User: The target is riboflavin kinase from Thermoplasma volcanium.

Target sequence: MDTSDQYYRAIKKIKEASDSSNKAYLTSSKLANMLGLSQQSASRIIIDLEKLGYITRTVSKRGQLLTITEKGLDLLYTEFAELSRILSIKSNIVMTGIVVPGMGEGKYYISRKQYIIQFQEKLGIIPYLGTLNIKVDPSSIPELRKLRGFTGIHIEGFRTEDRTFGSVKAFRCKTNGVPSFLIMPERTVYTDVVEIISDKYLRNELNLKDGDEVTIEVTA

Starting minibinder: MSKDEREDRAYEEIFAQLFARLMIQGDMDGLAEHVGIVAYFLGGDAARRALDRFIELYRASQQ

Backbone model:
């Protein structure tokens, strides 16, 4: 069994043993037993997982507390998404959140010709020039993690004289029942704020103000 | 036609259609804002070309 397969198997076992906050008290001996490995091998895996940023650990009189990071969880959710694709399984992802103000950059990014041509060609919409920004509720963060694992619709990045604009992935969704697209960077950014675009001015269409609750439904 | 020329024509058409959609909805404040977005972030020439195309479409629709 190669090293990366062992890391994936270890993260699975740690997650299985974890509470709802992705924390588990696990000794190297207990992990070794769970994996069918020597205690030395399990101890090395824990060190490697920490060095690679998949877990953090706190050692105290109470024992070793392992916490799975967003990167560690992303390893699991990416595999879930790949298996879902291979097995032709669709995931219905439902998230709730609140409307937050943007920083004004959304209208700048989505109006760039290199993005907006692709929005028309690949998404079939000419977006209203603006993004609806939603801070995902803590109870919905697991659904957001699941969504991040999926490929979505690829929007190619580009470079201008001034800066680089990254590749984006888009997901067809409904925001309070209105057809929309959830967009996010392809290079994973672990934020709880998501951006929604639509051919409709969603704030006006849905009579939304900062602080209002929305429901986002995605089939991925 | 070069790739850049095709993109520029597609871009002008996209914004012309967007401006027309806002006008049909009666959202003249939104139209003005969107023209300003194009002009400020993408350049005055880009906004001018999109507006010229929008005017062409409008004039054709009145016949």

Reply: All structures and binding outcomes here are computed predictions, not laboratory measurements.

User: What does L42Y do in the first round?

Reply: L42, on the binder's second helix, rests against target S111 and R112. With tyrosine there, predicted binding is reduced, so the start remains the baseline. Y42 hydrogen bonds to the target backbone at S111 and K113, but binder E7 and A10 leave target I117, and the salt bridge to K113 passes from binder D8 to E7. Fitting the larger ring may cost more than its bonds return.

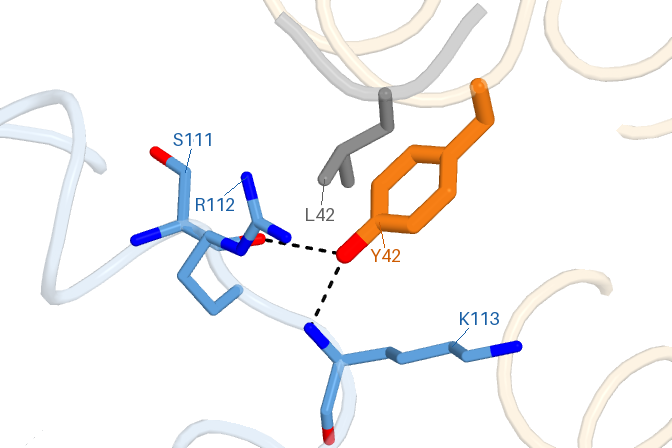
L42Y beside target S111, R112 and K113, with the old side chain gray, the new one orange and target residues blue. In every panel, a dashed line is a polar contact in that particular model; the text goes by what most predictions agree on, which may be fewer bonds.

User: What about I14L?

Reply: I14, on the binder's first helix, sits among target I116, I117, Q120 and I126. The change is computed to be strongly unfavorable and is dropped. No reliable bound arrangement emerges, so contacts cannot explain it. Leucine is similarly hydrophobic but branches differently, which suggests that shape matters in this setting.

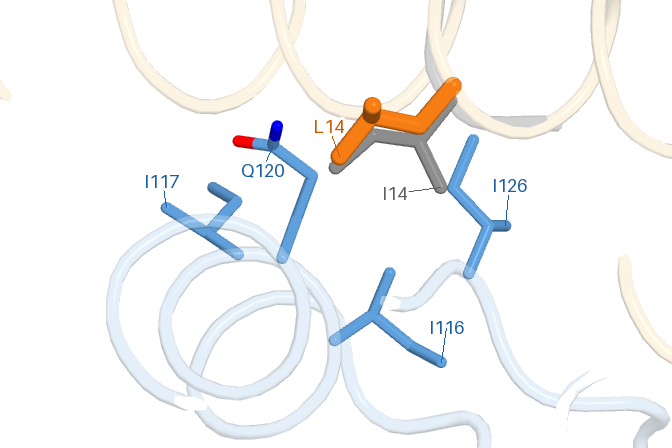
I14L with target I116, I117, Q120 and I126.

User: How does H34Q fare?

Reply: H34, on the second helix, touches target Y128 and L129 and hydrogen bonds to the L129 backbone. Predicted binding is essentially unchanged, and the baseline keeps histidine. Glutamine preserves those contacts, plausibly because its amide can stand in for a ring nitrogen.

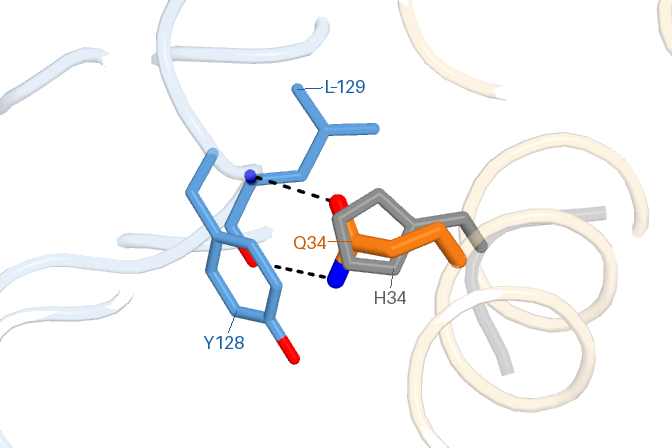
H34Q with target Y128 and L129.

User: And R21K?

Reply: R21, on the first helix, hydrogen bonds to the target backbone at I126 and D199. Lysine is predicted to be highly deleterious, so arginine stays. The binder can no longer be placed with confidence. Lysine keeps the charge, but its single amino group probably cannot bridge separate loops as arginine's broad guanidinium does.

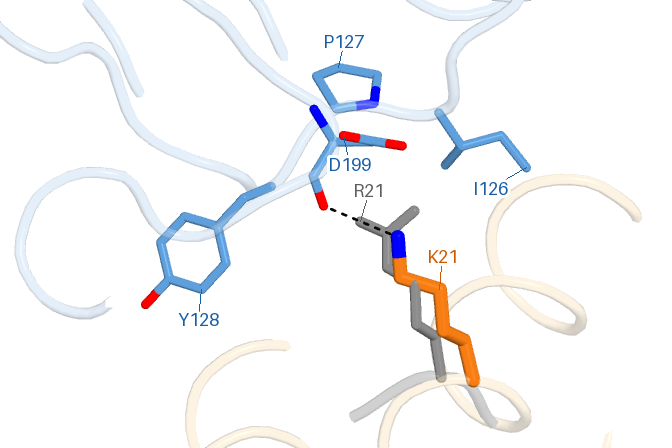
R21K with target I126, P127, Y128 and D199.

User: What happens with I14L and F41L together?

Reply: I14 lies in the target's isoleucine cluster, while F41, on the second helix, leans on target Y108. Predicted binding is slightly improved, and the pair enters the baseline. L14 touches target I117, Q120 and I126, and L41 meets target S111 and R112. Since I14L alone fares badly, F41L appears to make it acceptable, perhaps by letting the helices settle differently. F41L is not tested by itself.

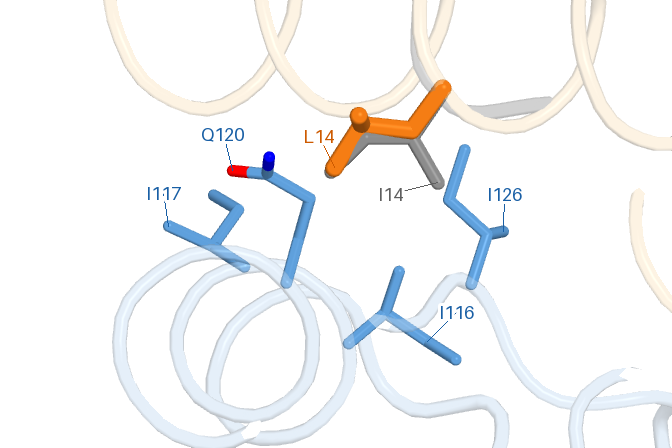
I14L with target I116, I117, Q120 and I126.

User: And the pair L18F and I37W?

Reply: L18, on the first helix, contacts target I126 and L129; I37, on the second, contacts target K107, Y108 and L129. Predicted binding is sharply reduced, and neither is kept. There is no dependable model of the complex. The aromatic rings may overcrowd the area around L129, though either change could be responsible.

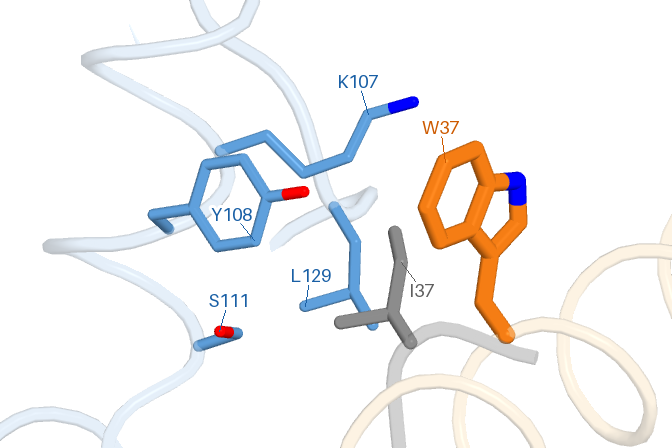
I37W with target K107, Y108, S111 and L129.

User: What does L42Y do on the current baseline?

Reply: Here L42 has no steady contact with the target. The change is computed to be favorable and is carried forward. Y42 lies against target K113 and hydrogen bonds to its backbone, while binder L41 gains target Y108, although binder Y11 and F15 lose some hydrophobic contacts. The leucines now at 14 and 41 may explain the reversal from the first round: tyrosine adds a contact where it previously replaced one.

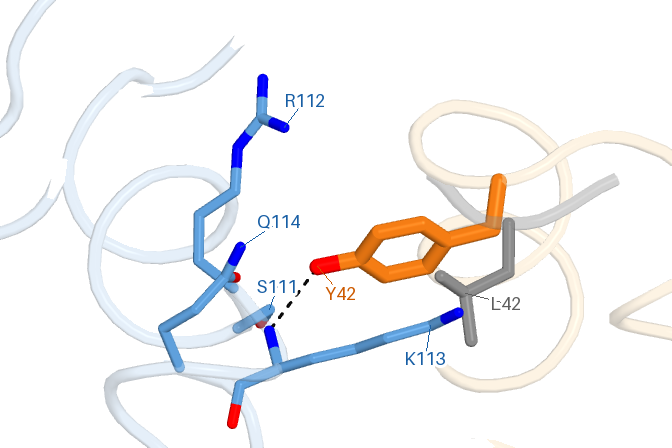
L42Y with target S111, R112, K113 and Q114.

User: What comes of G44A?

Reply: G44, on the binder's third helix, makes no lasting target contact. Alanine is predicted to be neutral and is not adopted. It makes none either, so the added methyl group seems to have nothing to engage.

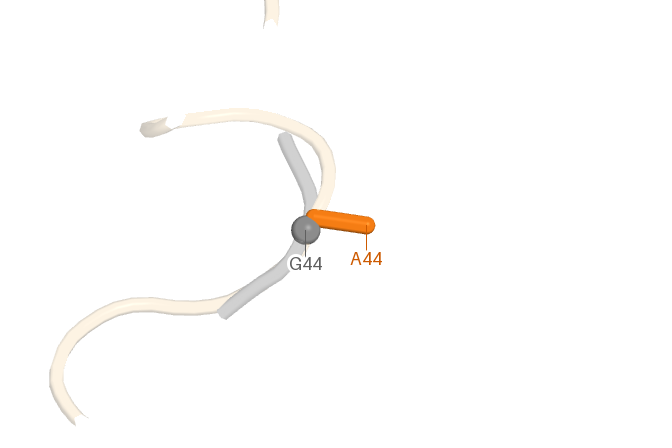
G44A, with no target residue close enough to be drawn.

User: How about Q17I?

Reply: Q17, on the first helix, lies against target I126. This round leaves predicted binding about the same, and glutamine stays. Isoleucine touches the same residue, suggesting that extra hydrophobicity buys little here.

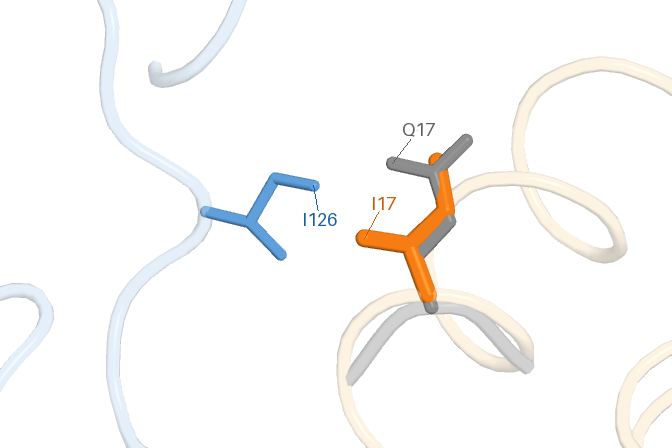
Q17I with target I126.

User: What is the effect of L41N?

Reply: Binder L41 nestles against target Y108 and S111. Asparagine is computed to be very unfavorable, so leucine remains. N41 hydrogen bonds to S111 and the Y108 backbone, but those bonds probably fail to repay the loss of nonpolar packing and the cost of stripping water from an amide.

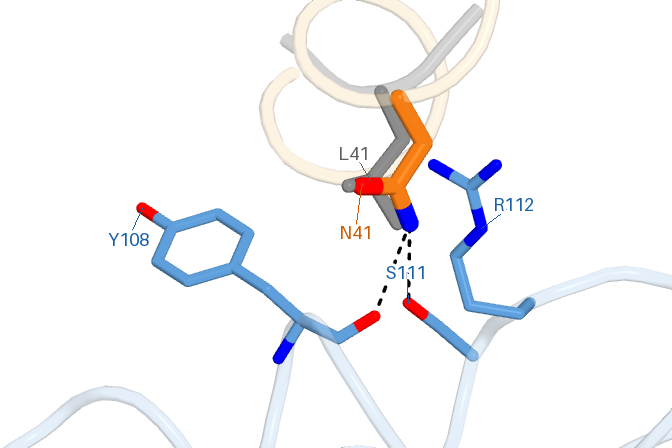
L41N with target Y108, S111 and R112.

User: What does H34Q give against this baseline?

Reply: Binder H34 still touches target Y128 and L129 and bonds to the L129 backbone. This time predicted binding is greatly reduced, and histidine is retained. No trustworthy arrangement is available to show why. The same change is neutral in the starting design, so its effect may depend on the changes since made at binder positions 14, 41 and 42.

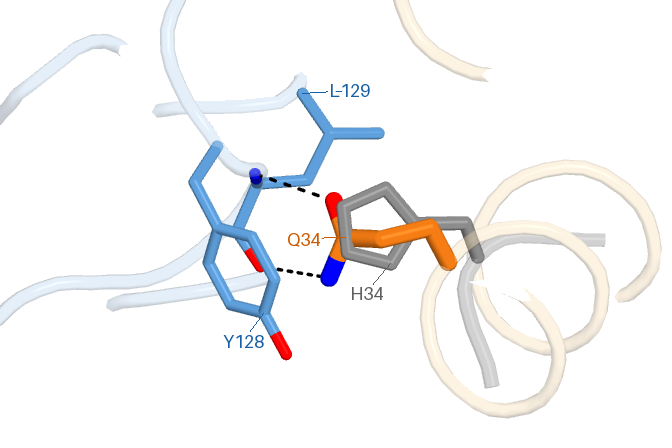
H34Q beside target Y128 and L129.

User: And A10R?

Reply: A10, on the first helix, has no stable target contact in this baseline. Arginine is predicted to be beneficial and joins the baseline. R10 lies along target I117 and hydrogen bonds to target Q120, while binder Y11 trades I117 for target I116 and a bond to the S111 backbone. Arginine likely suits this spot because its long stem can cover a hydrophobic side chain while its tip reaches a polar one.

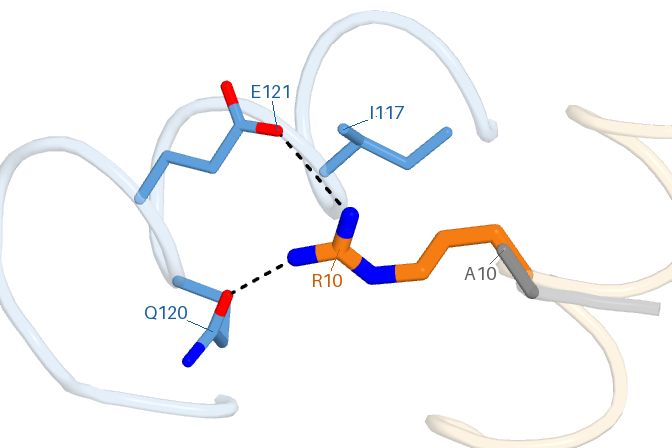
A10R with target I117, Q120 and E121.

User: How does D8S compare?

Reply: D8, on the first helix, forms a salt bridge with target K113. With serine, predicted binding is much the same, and aspartate stays. S8 hydrogen bonds to that lysine, so a neutral polar partner appears to be enough.

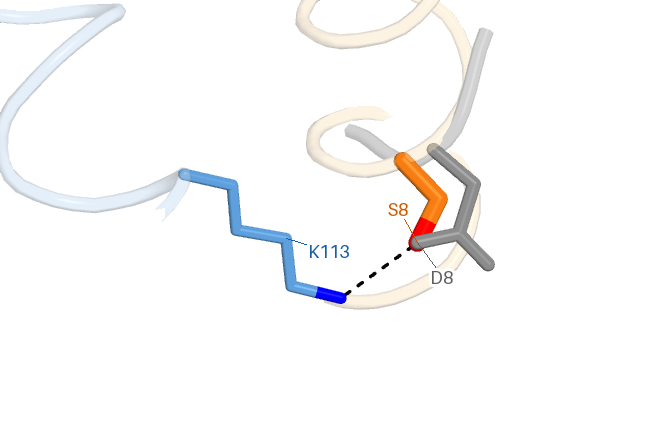
D8S with target K113.

User: What about F54G?

Reply: F54, on the third helix, has no consistent contact with the target. The change is computed to be slightly favorable and is kept. G54 has none either; elsewhere, binder R10 gains target E121, and binder Y11 loses target S111 and I116. These contacts do not clearly explain the gain, which may be indirect.

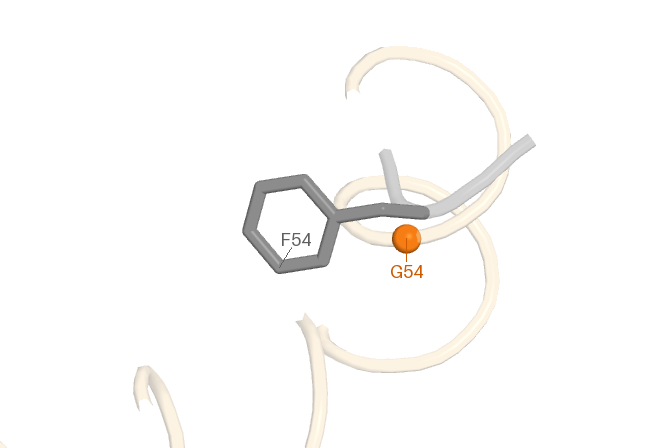
F54G, with no target residue near enough to be drawn.

User: With R10 and G54 in place, how does H34Q do?

Reply: Binder H34 has the same hold on target Y128 and L129 as before. Glutamine is predicted to be neutral, leaving the baseline as it is. Q34 reproduces those contacts, including the backbone bond, and binder E33 gains a hydrogen bond to Y128. Glutamine thus seems an adequate substitute in some backgrounds, with no advantage in any tried.

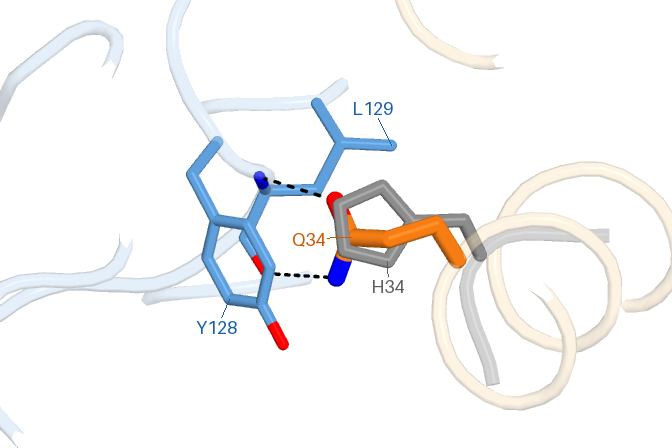
H34Q next to target Y128 and L129.

User: What happens when Y11F is combined with E33Q?

Reply: Y11, on the first helix, touches target K113, and E33, on the second, forms a salt bridge with target K107. Predicted binding is effectively unchanged, and neither change is adopted. F11 keeps K113 and adds target I117, whereas Q33 loses the bridge and only grazes target Y128. The bridge may be dispensable, or the two effects may cancel.

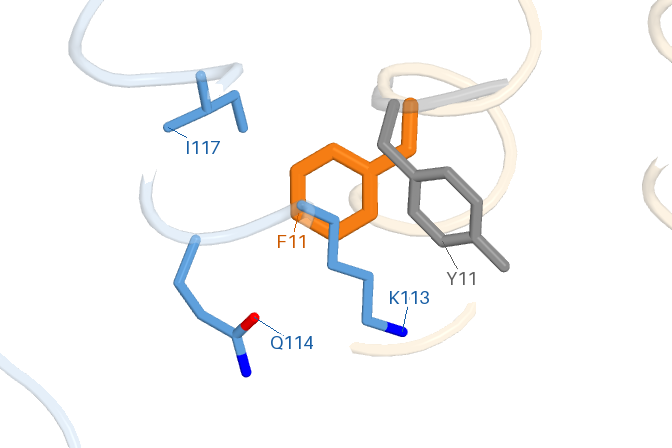
Y11F with target K113, Q114 and I117.

User: And F15M?

Reply: F15, on the first helix, contacts target I116 and L129. Methionine slightly improves predicted binding and becomes part of the baseline. M15 keeps only I116, but binder Y11 regains I116 and its bond to the target S111 backbone, and binder D4 forms a salt bridge with target K113. A flexible hydrophobic chain may let its neighbors seat better than the rigid ring does.

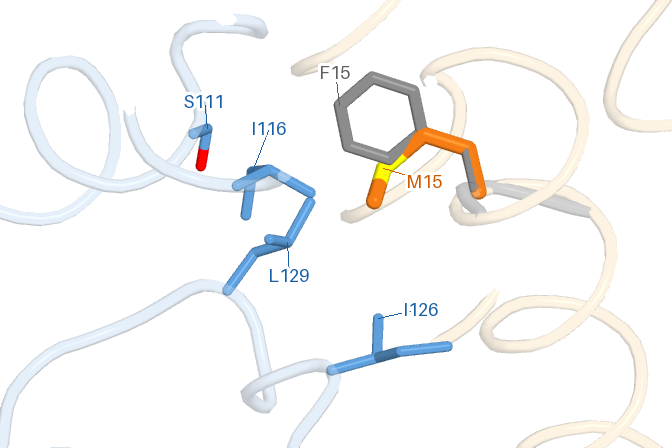
F15M with target S111, I116, I126 and L129.

User: What does Y11F do alone?

Reply: Binder Y11 now rests against target K113 and I116 and bonds to the S111 backbone. Removing its hydroxyl is predicted to be neutral, so tyrosine stays. F11 loses the bond but keeps both other contacts, which suggests that the ring does most of the work.

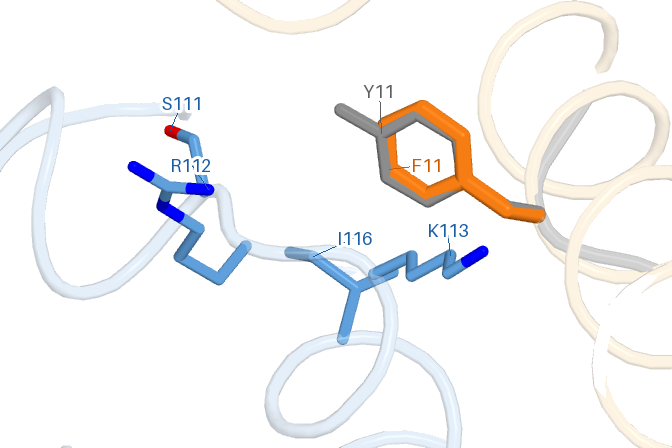
Y11F with target S111, R112, K113 and I116.

User: Which design is best overall?

Reply: It is the baseline carrying A10R, I14L, F15M, F41L, L42Y and F54G, whose predicted binding is greatly improved over the start, with a confidently modelled interface.

Final sequence: MSKDEREDRRYEELMAQLFARLMIQGDMDGLAEHVGIVAYLYGGDAARRALDRGIELYRASQQ

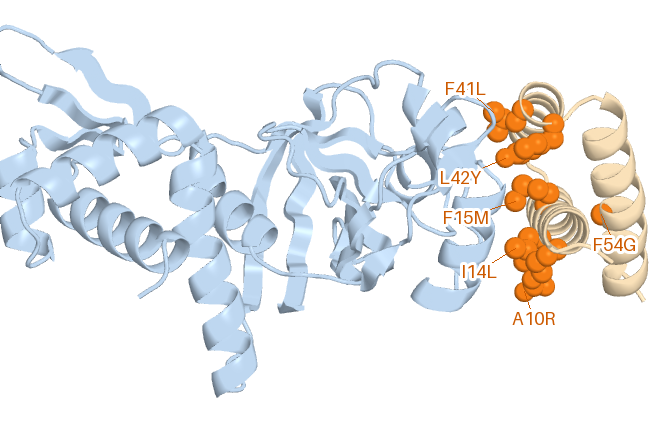
The whole final complex, with the target pale blue, the binder pale orange and side chains that differ from the start as orange spheres.

User: What does this target want from a binder?

Reply: The predictions favor a hydrophobic center, with binder L14, M15 and L18 covering target I116, I117, I126 and L129, and binder I37 and L41 meeting target Y108. Around it, they favor side chains that bond to the target's backbone: arginine at 21 for I126 and D199, histidine at 34 for L129, and tyrosine at 42 for K113. Arginine at binder position 10 extends the interface across target I117 and Q120. Position 11 accepts tyrosine or phenylalanine, while 8 tolerates serine and 17 isoleucine.

The predictions argue against lysine at 21, polar asparagine at 41, and bulky aromatics at 18 and 37 together. Other preferences depend on context: glutamine at 34 ranges from neutral to strongly unfavorable, leucine at 14 is favored only alongside leucine at 41, and tyrosine at 42 only with both in place.